# Side-chain swaps in a nanobody against a DUF4440 domain-containing protein

The surface that this nanobody covers on its target, a DUF4440 domain-containing protein from Bacilli, spans β-strands, a helical segment and a loop. It is rich in aromatic and aliphatic side chains, with a few charged ones among them. All structures and binding outcomes described here are computed predictions, with no affinity measurements behind them.

Target sequence: MKPENRESGQFIEVLHPDFKEFGMSGKVYDRSDFECIELHVAEYEISDFQVEHLAEDCRLCTYTLIDHTRHIKTNRTSIWKMHEGDWKLLFHQGTVKQDPY

Starting nanobody sequence: QVQLQESGGGLVQAGGSLRLSCTTSGFTSSAYVISWFRQAPGEEREFVGAIIVLLGHTDYADSVKGRFTISRDNAKNTFYLQMNSLKTEDTAVYYCAKIPAPLGYRRPSDVEYWGQGTQVTVSS

A model of the two together, with the target as the first chain:
Amino acid sequence: MKPENRESGQFIEVLHPDFKEFGMSGKVYDRSDFECIELHVAEYEISDFQVEHLAEDCRLCTYTLIDHTRHIKTNRTSIWKMHEGDWKLLFHQGTVKQDPY
Amino acid sequence: QVQLQESGGGLVQAGGSLRLSCTTSGFTSSAYVISWFRQAPGEEREFVGAIIVLLGHTDYADSVKGRFTISRDNAKNTFYLQMNSLKTEDTAVYYCAKIPAPLGYRRPSDVEYWGQGTQVTVSS
């Protein structure tokens, strides 16, 4: 089988078995919610990316994500954990950055 | 085995454009990052931009933001660095790089595999 077939690129392949996301609406998602999801192509830009080593097998990433299509900025938190030799996304949460009045 | 090969470098007038290509093979992970770095003579390699491959998220150094764009071809084995509005200070050897996860991608020490580099020279 060709190597590119093993690199299918499905989003679910980056998710830890115990993955959880708090959506911006407050809805909670787990890995099963992404079994048939194909990622939407959008112009996303990261700023202020930072990573903290919580443990040898655990990383905390924080950043701002800019959606150039919808003109929305969000603050993002991701926790990555080593699982069976690969880094997997364990937790994700985004919060919309509000305009000040 | 992981391989990265850059192409598309050359001589260009200030204000001009170039598109660099990075052809990839042998990748087995789905959560990797492709970054572009550059190195002028006597300088350290500096971050230019990155794409977090499965997520499509991009990040750019402030010095190139708005002028450079990273993209991927439909065959998913080639990444592009589109460089517009080039300046003489953009003159450098440009490297594409593979990083195994989006856990840091702005430092040369984050890189798992480097390409061979391609020269870009911007004349006044």

Numbering is sequential along each chain and follows no antibody scheme. In the starting design, CDR1 places A31 against target V14 and W80. CDR2 runs beside a target strand, where binder T58 pairs its backbone with target Y44 and I46, and binder I52, H57 and D59 gather around that isoleucine. In CDR3, A101, P102 and L103 together cover target R59, W80 and W87, while binder Y105 rests against target F49.

## P102->A/Y105->R

P102->A/Y105->R is expected to weaken the complex with the target greatly. In the starting design, these CDR3 positions set a proline ring against target W80 and a tyrosine ring against target F49. The mutant cannot be placed reliably on the target, so its contacts are unknown. Loss of ring packing is a plausible cause, but this mutant cannot show which swap is responsible. The starting design is retained.

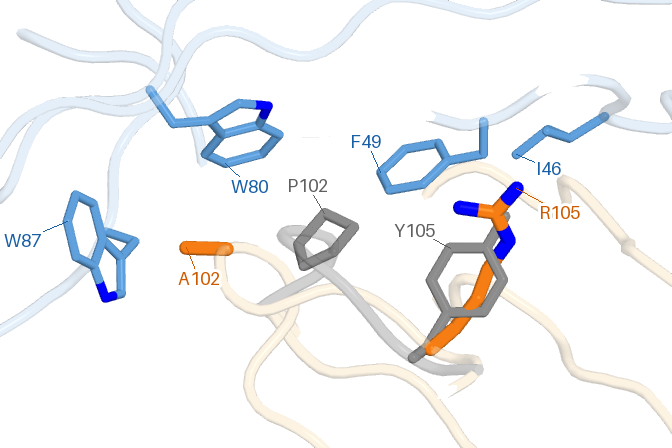
P102->A/Y105->R laid onto the earlier design's pose, with old side chains in gray, new ones in orange, and target I46, F49, W80 and W87 in blue. Only one of the repeated predictions is pictured each time, with dashes for its possible hydrogen bonds; only those that persist from model to model count as bonds in the text.

## L103->Y

The L103->Y mutant shows better predicted binding. Leucine at this CDR3 position contacts target R59, W80 and W87, whereas tyrosine keeps only W87. Elsewhere, binder P102 gains target R59 and W87 and binder H57 gains target Y63, while binder I52 leaves target I46 and binder A101 leaves target W87. The benefit may therefore come from how the loops settle around the larger ring. Y103 is carried forward.

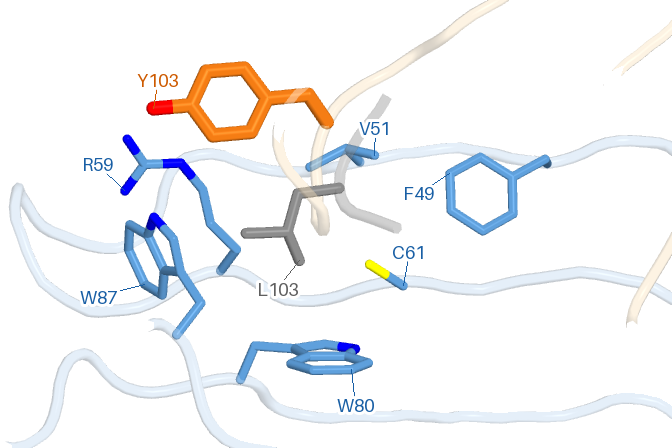
L103->Y with target F49, V51, R59, C61, W80 and W87.

## G104->D

Once G104->D is introduced, the binder is predicted to hold the target more tightly. Both glycine and aspartate only graze target F49 and V51, so direct contact does not explain the gain. However, the neighbouring binder Y103 now reaches target R59, and binder I52 regains target I46, although binder H57 loses target Y63. Replacing a flexible glycine may steady CDR3 in a useful shape. D104 is kept.

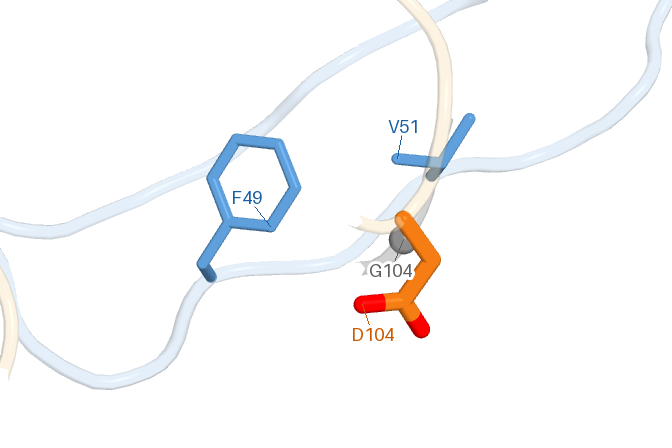
G104->D with target F49 and V51.

## T58->N/Y103->D

With T58->N/Y103->D, modelled binding to the target drops sharply. In CDR2, N58 keeps the backbone pairing with target I46 but loses that with target Y44. In CDR3, D103 forms a salt bridge to target R59 in place of the tyrosine's packing against target R59 and W87. The new charge pair apparently fails to offset the losses, whose separate costs are unresolved. Neither swap is kept.

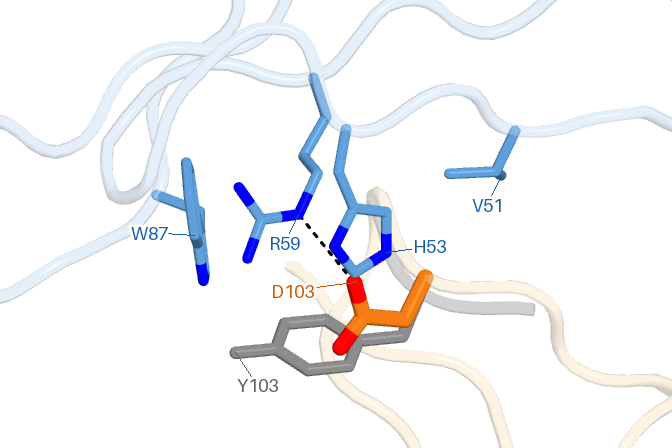
Y103->D with target V51, H53, R59 and W87.

## Y105->N

All told, the Y105->N mutant is predicted to bind the target far more weakly. The CDR3 tyrosine lies against target F49, whereas the small, polar asparagine finds no lasting partner. Binder I52 picks up contact with F49, but binder T58 loses its backbone hydrogen bonds to target Y44 and I46. This suggests that the aromatic contact also helps keep CDR2 aligned with the target strand. Y105 stays.

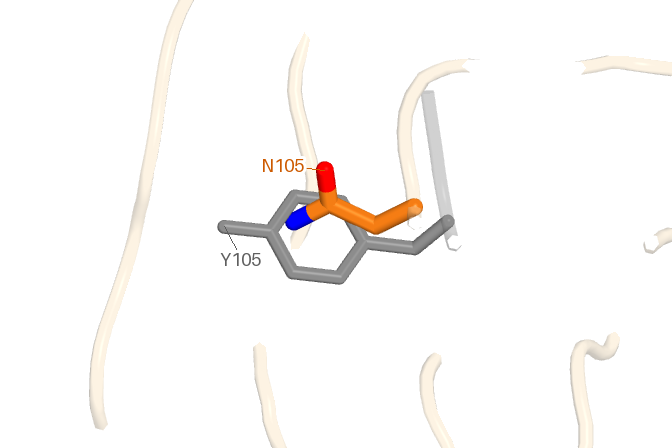
Y105->N, with the old binder laid onto the new pose.

## H57->A/I99->T

The computed result for H57->A/I99->T is a gain in binding. In CDR2, alanine keeps the histidine's contacts with target Y44 and I46 and gives up target L65. CDR3 position 99 makes no persistent contact as either isoleucine or threonine. The binder also shifts on the target. A smaller residue at 57 might let CDR2 settle better, or T99 might reshape CDR3 from within, but neither swap can be credited alone. Both join Y103 and D104 in the best design so far.

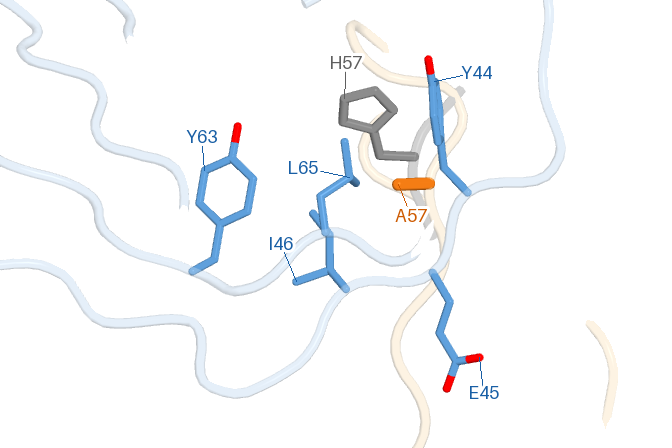
H57->A with target Y44, E45, I46, Y63 and L65.

## P102->E

P102->E is expected to weaken the complex substantially. In the best design so far, this CDR3 proline sits against target R59, W80 and W87 and makes a backbone hydrogen bond to R59. Glutamate keeps these neighbours and hydrogen-bonds to W87, but the backbone bond disappears and binder Y103 loses target W87. The likely cost is a longer, charged side chain crowded among tryptophans, where a new hydrogen bond may not repay the loss of surrounding water. The proline is retained.

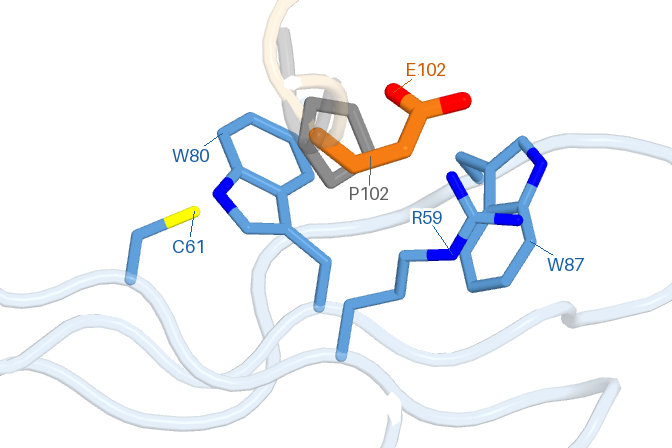
P102->E with target R59, C61, W80 and W87.

## G56->D

The G56->D mutant shows essentially unchanged binding in the prediction. This CDR2 position only brushes target Y44, before and after the swap. It appears to have room for a charged side chain without offering it a useful partner, and the swap is not carried forward.

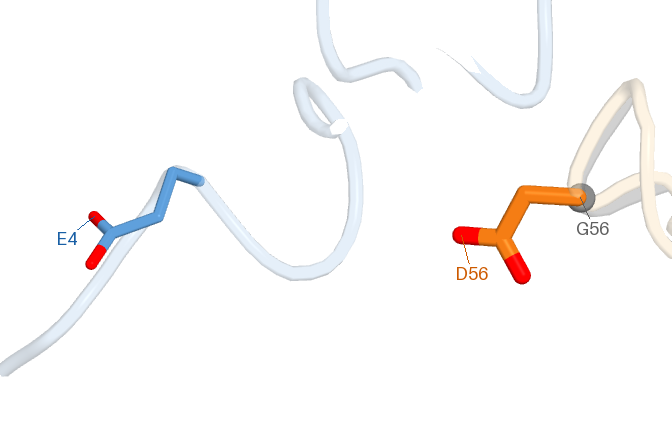
G56->D with target E4.

## Y105->V

With Y105->V in place, the binder is modelled to hold the target much more loosely. Valine makes only glancing contact with target F49, and the binder shifts. Binder A57 loses target I46, and binder P102 loses its backbone hydrogen bond to target R59. Since a small nonpolar residue fares poorly here, as polar asparagine does, the position probably needs the reach and flat face of a ring. Y105 again stays.

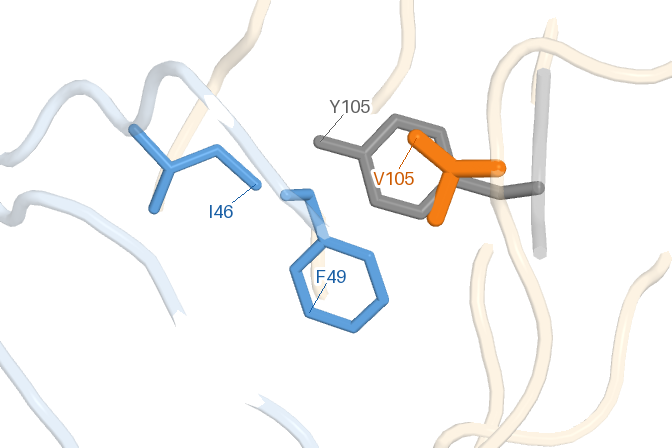
Y105->V with target I46 and F49.

## R106->L

When R106->L is tried, predicted binding holds about steady. The CDR3 arginine donates a hydrogen bond to the backbone of target F49, which leucine cannot do, and only a marginal contact with that residue remains. The bond seems to contribute little overall, perhaps because water can replace it. The best design so far keeps R106.

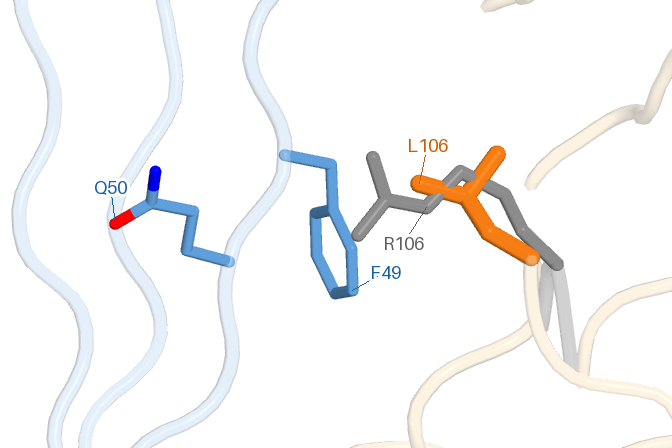
R106->L with target F49 and Q50.

## Y103->E

Overall, the Y103->E mutant is predicted to bind about as well as the best design so far. Glutamate trades the tyrosine's packing against target R59 and W87 for a salt bridge with R59 and a hydrogen bond to target H53. Binder P102 loses its backbone bond to target R59. The polar gains appear to balance the losses. The contrast with T58->N/Y103->D could reflect glutamate's longer reach, the retained T58 or the intervening swaps. Y103 is retained.

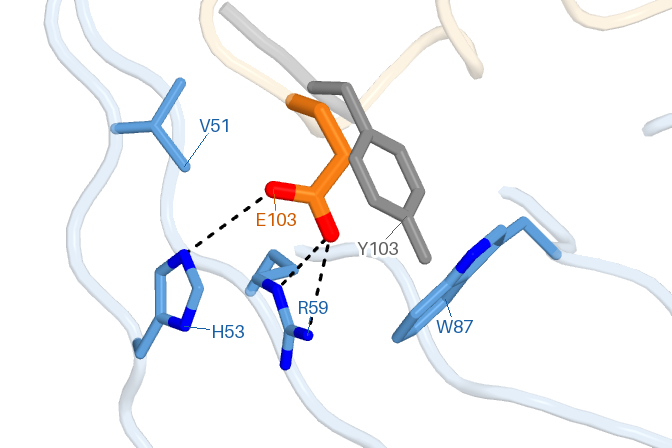
Y103->E with target V51, H53, R59 and W87.

## A31->L

The binding prediction for A31->L is no appreciable change. Leucine at this CDR1 position meets target V14 and W80, just as alanine does, and binder D104 gains contact with target V51. The hydrophobic patch seems to accommodate the extra bulk without rewarding it, so A31 stays.

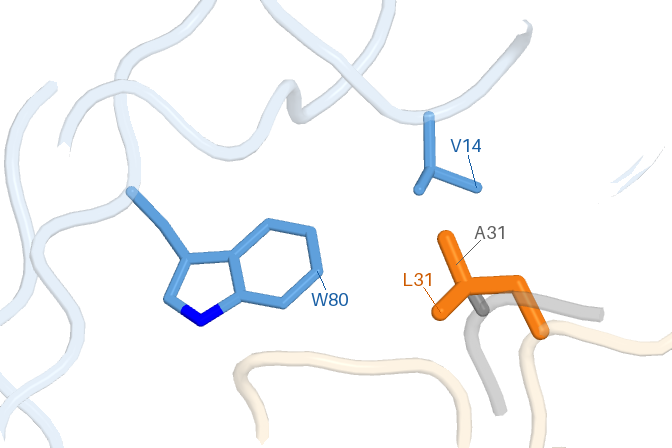
A31->L with target V14 and W80.

## P102->A

P102->A alone is expected to leave the complex about as stable as before. Alanine preserves the proline's contacts with target R59, W80 and W87, including the backbone hydrogen bond, and binder D104 gains target V51. Taken with the glutamate result, this suggests that the site suits a compact, nonpolar residue and does not require proline. It also points to Y105->R as the likelier cause of the loss in P102->A/Y105->R, although the surrounding design differs. P102 is kept.

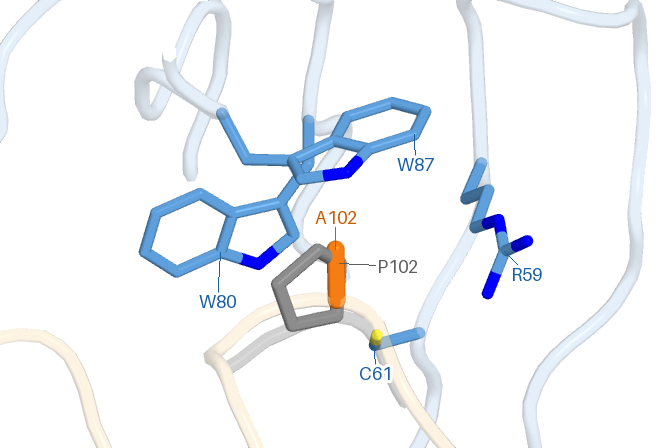
P102->A with target R59, C61, W80 and W87.

## D104->G

The D104->G mutant, a return to the starting residue, shows poorer predicted binding. Position 104 itself still only skims target F49 and V51. However, binder P102 loses its backbone hydrogen bond to target R59, and binder Y103 loses its packing against the same arginine. This mirrors the forward swap and supports the inference that aspartate acts through the conformation of CDR3. D104 remains.

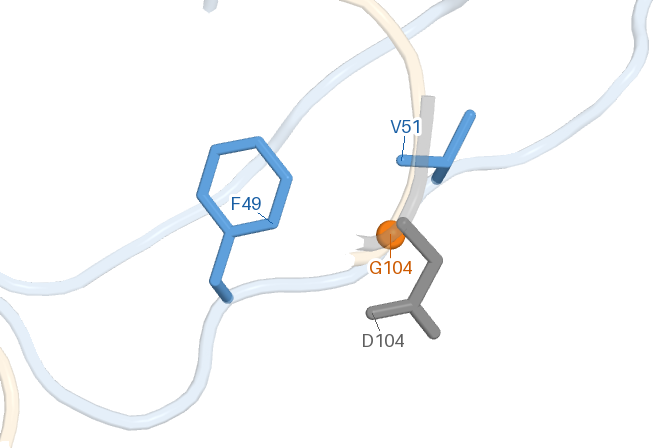
D104->G with target F49 and V51.

## L54->E

Once L54->E is introduced, the binder is predicted to hold the target much as before. In the best design so far, this CDR2 leucine lies against the target's helical F11 and V14 and makes a backbone hydrogen bond to target R6. Glutamate has only faint contact with target F11, V14 and W80. The contacts do not explain why this loss costs so little. The swap is not carried forward.

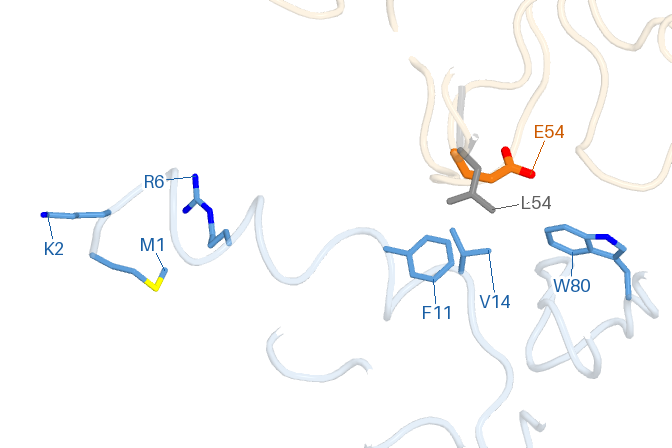
L54->E with target M1, K2, R6, F11, V14 and W80.

## I52->H

With I52->H, modelled binding to the target rises. Both residues at this CDR2 position rest against target I46, so the contacts leave the gain unexplained. The flat imidazole ring may fit there better than a branched side chain does. H52 is kept.

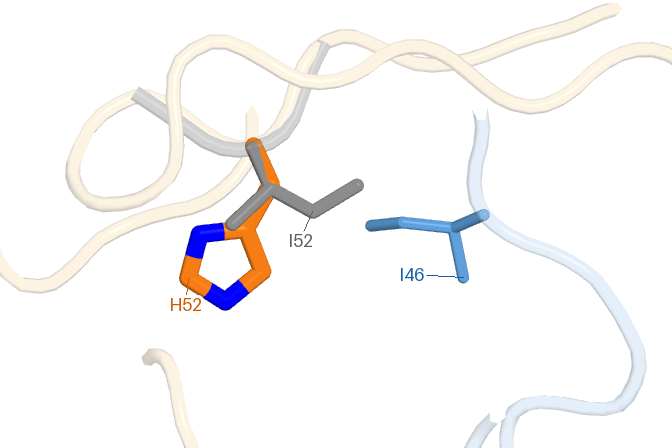
I52->H with target I46.

## The final design and what the target favors

The best design overall carries I52->H/H57->A/I99->T/L103->Y/G104->D and is predicted to bind far better than the starting design, with a confidently modelled interface.

Final nanobody sequence: QVQLQESGGGLVQAGGSLRLSCTTSGFTSSAYVISWFRQAPGEEREFVGAIHVLLGATDYADSVKGRFTISRDNAKNTFYLQMNSLKTEDTAVYYCAKTPAPYDYRRPSDVEYWGQGTQVTVSS

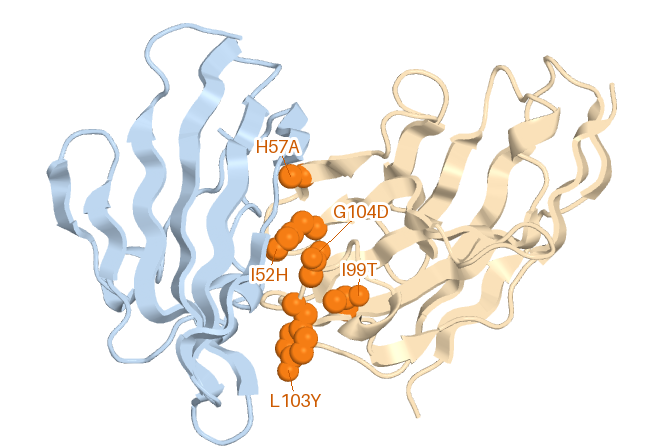
The whole final complex, with the target in pale blue, the binder in pale orange and the side chains that differ from the start as orange spheres.

The predictions favor a binder whose CDR3 covers both target F49 and the cluster of target R59, W80 and W87. Binder position 105 does best with tyrosine, and position 102 with a compact, nonpolar proline or alanine. At binder position 103, tyrosine is preferred to leucine, and a glutamate paired with target R59 does about as well as tyrosine. Aspartate is favored at binder position 104, apparently because it supports its neighbours' contacts.

Along the target strand bearing Y44 and I46, the favored CDR2 keeps the backbone pairing of T58 and has histidine at 52. Alanine at 57 is supported only in combination with threonine at 99. In the final model, binder L55 also contacts target I46 and Y63, and framework K65 forms a salt bridge with target E45. Binder positions 31, 54, 56 and 106 each tolerate the swap tried there.

The predictions argue against a small side chain at binder position 105, glutamate at 102, glycine at 104, and asparagine at 58 combined with aspartate at 103. On this surface, a new hydrogen bond or salt bridge is not enough to improve predicted binding when ring packing or backbone bonds are lost along the way.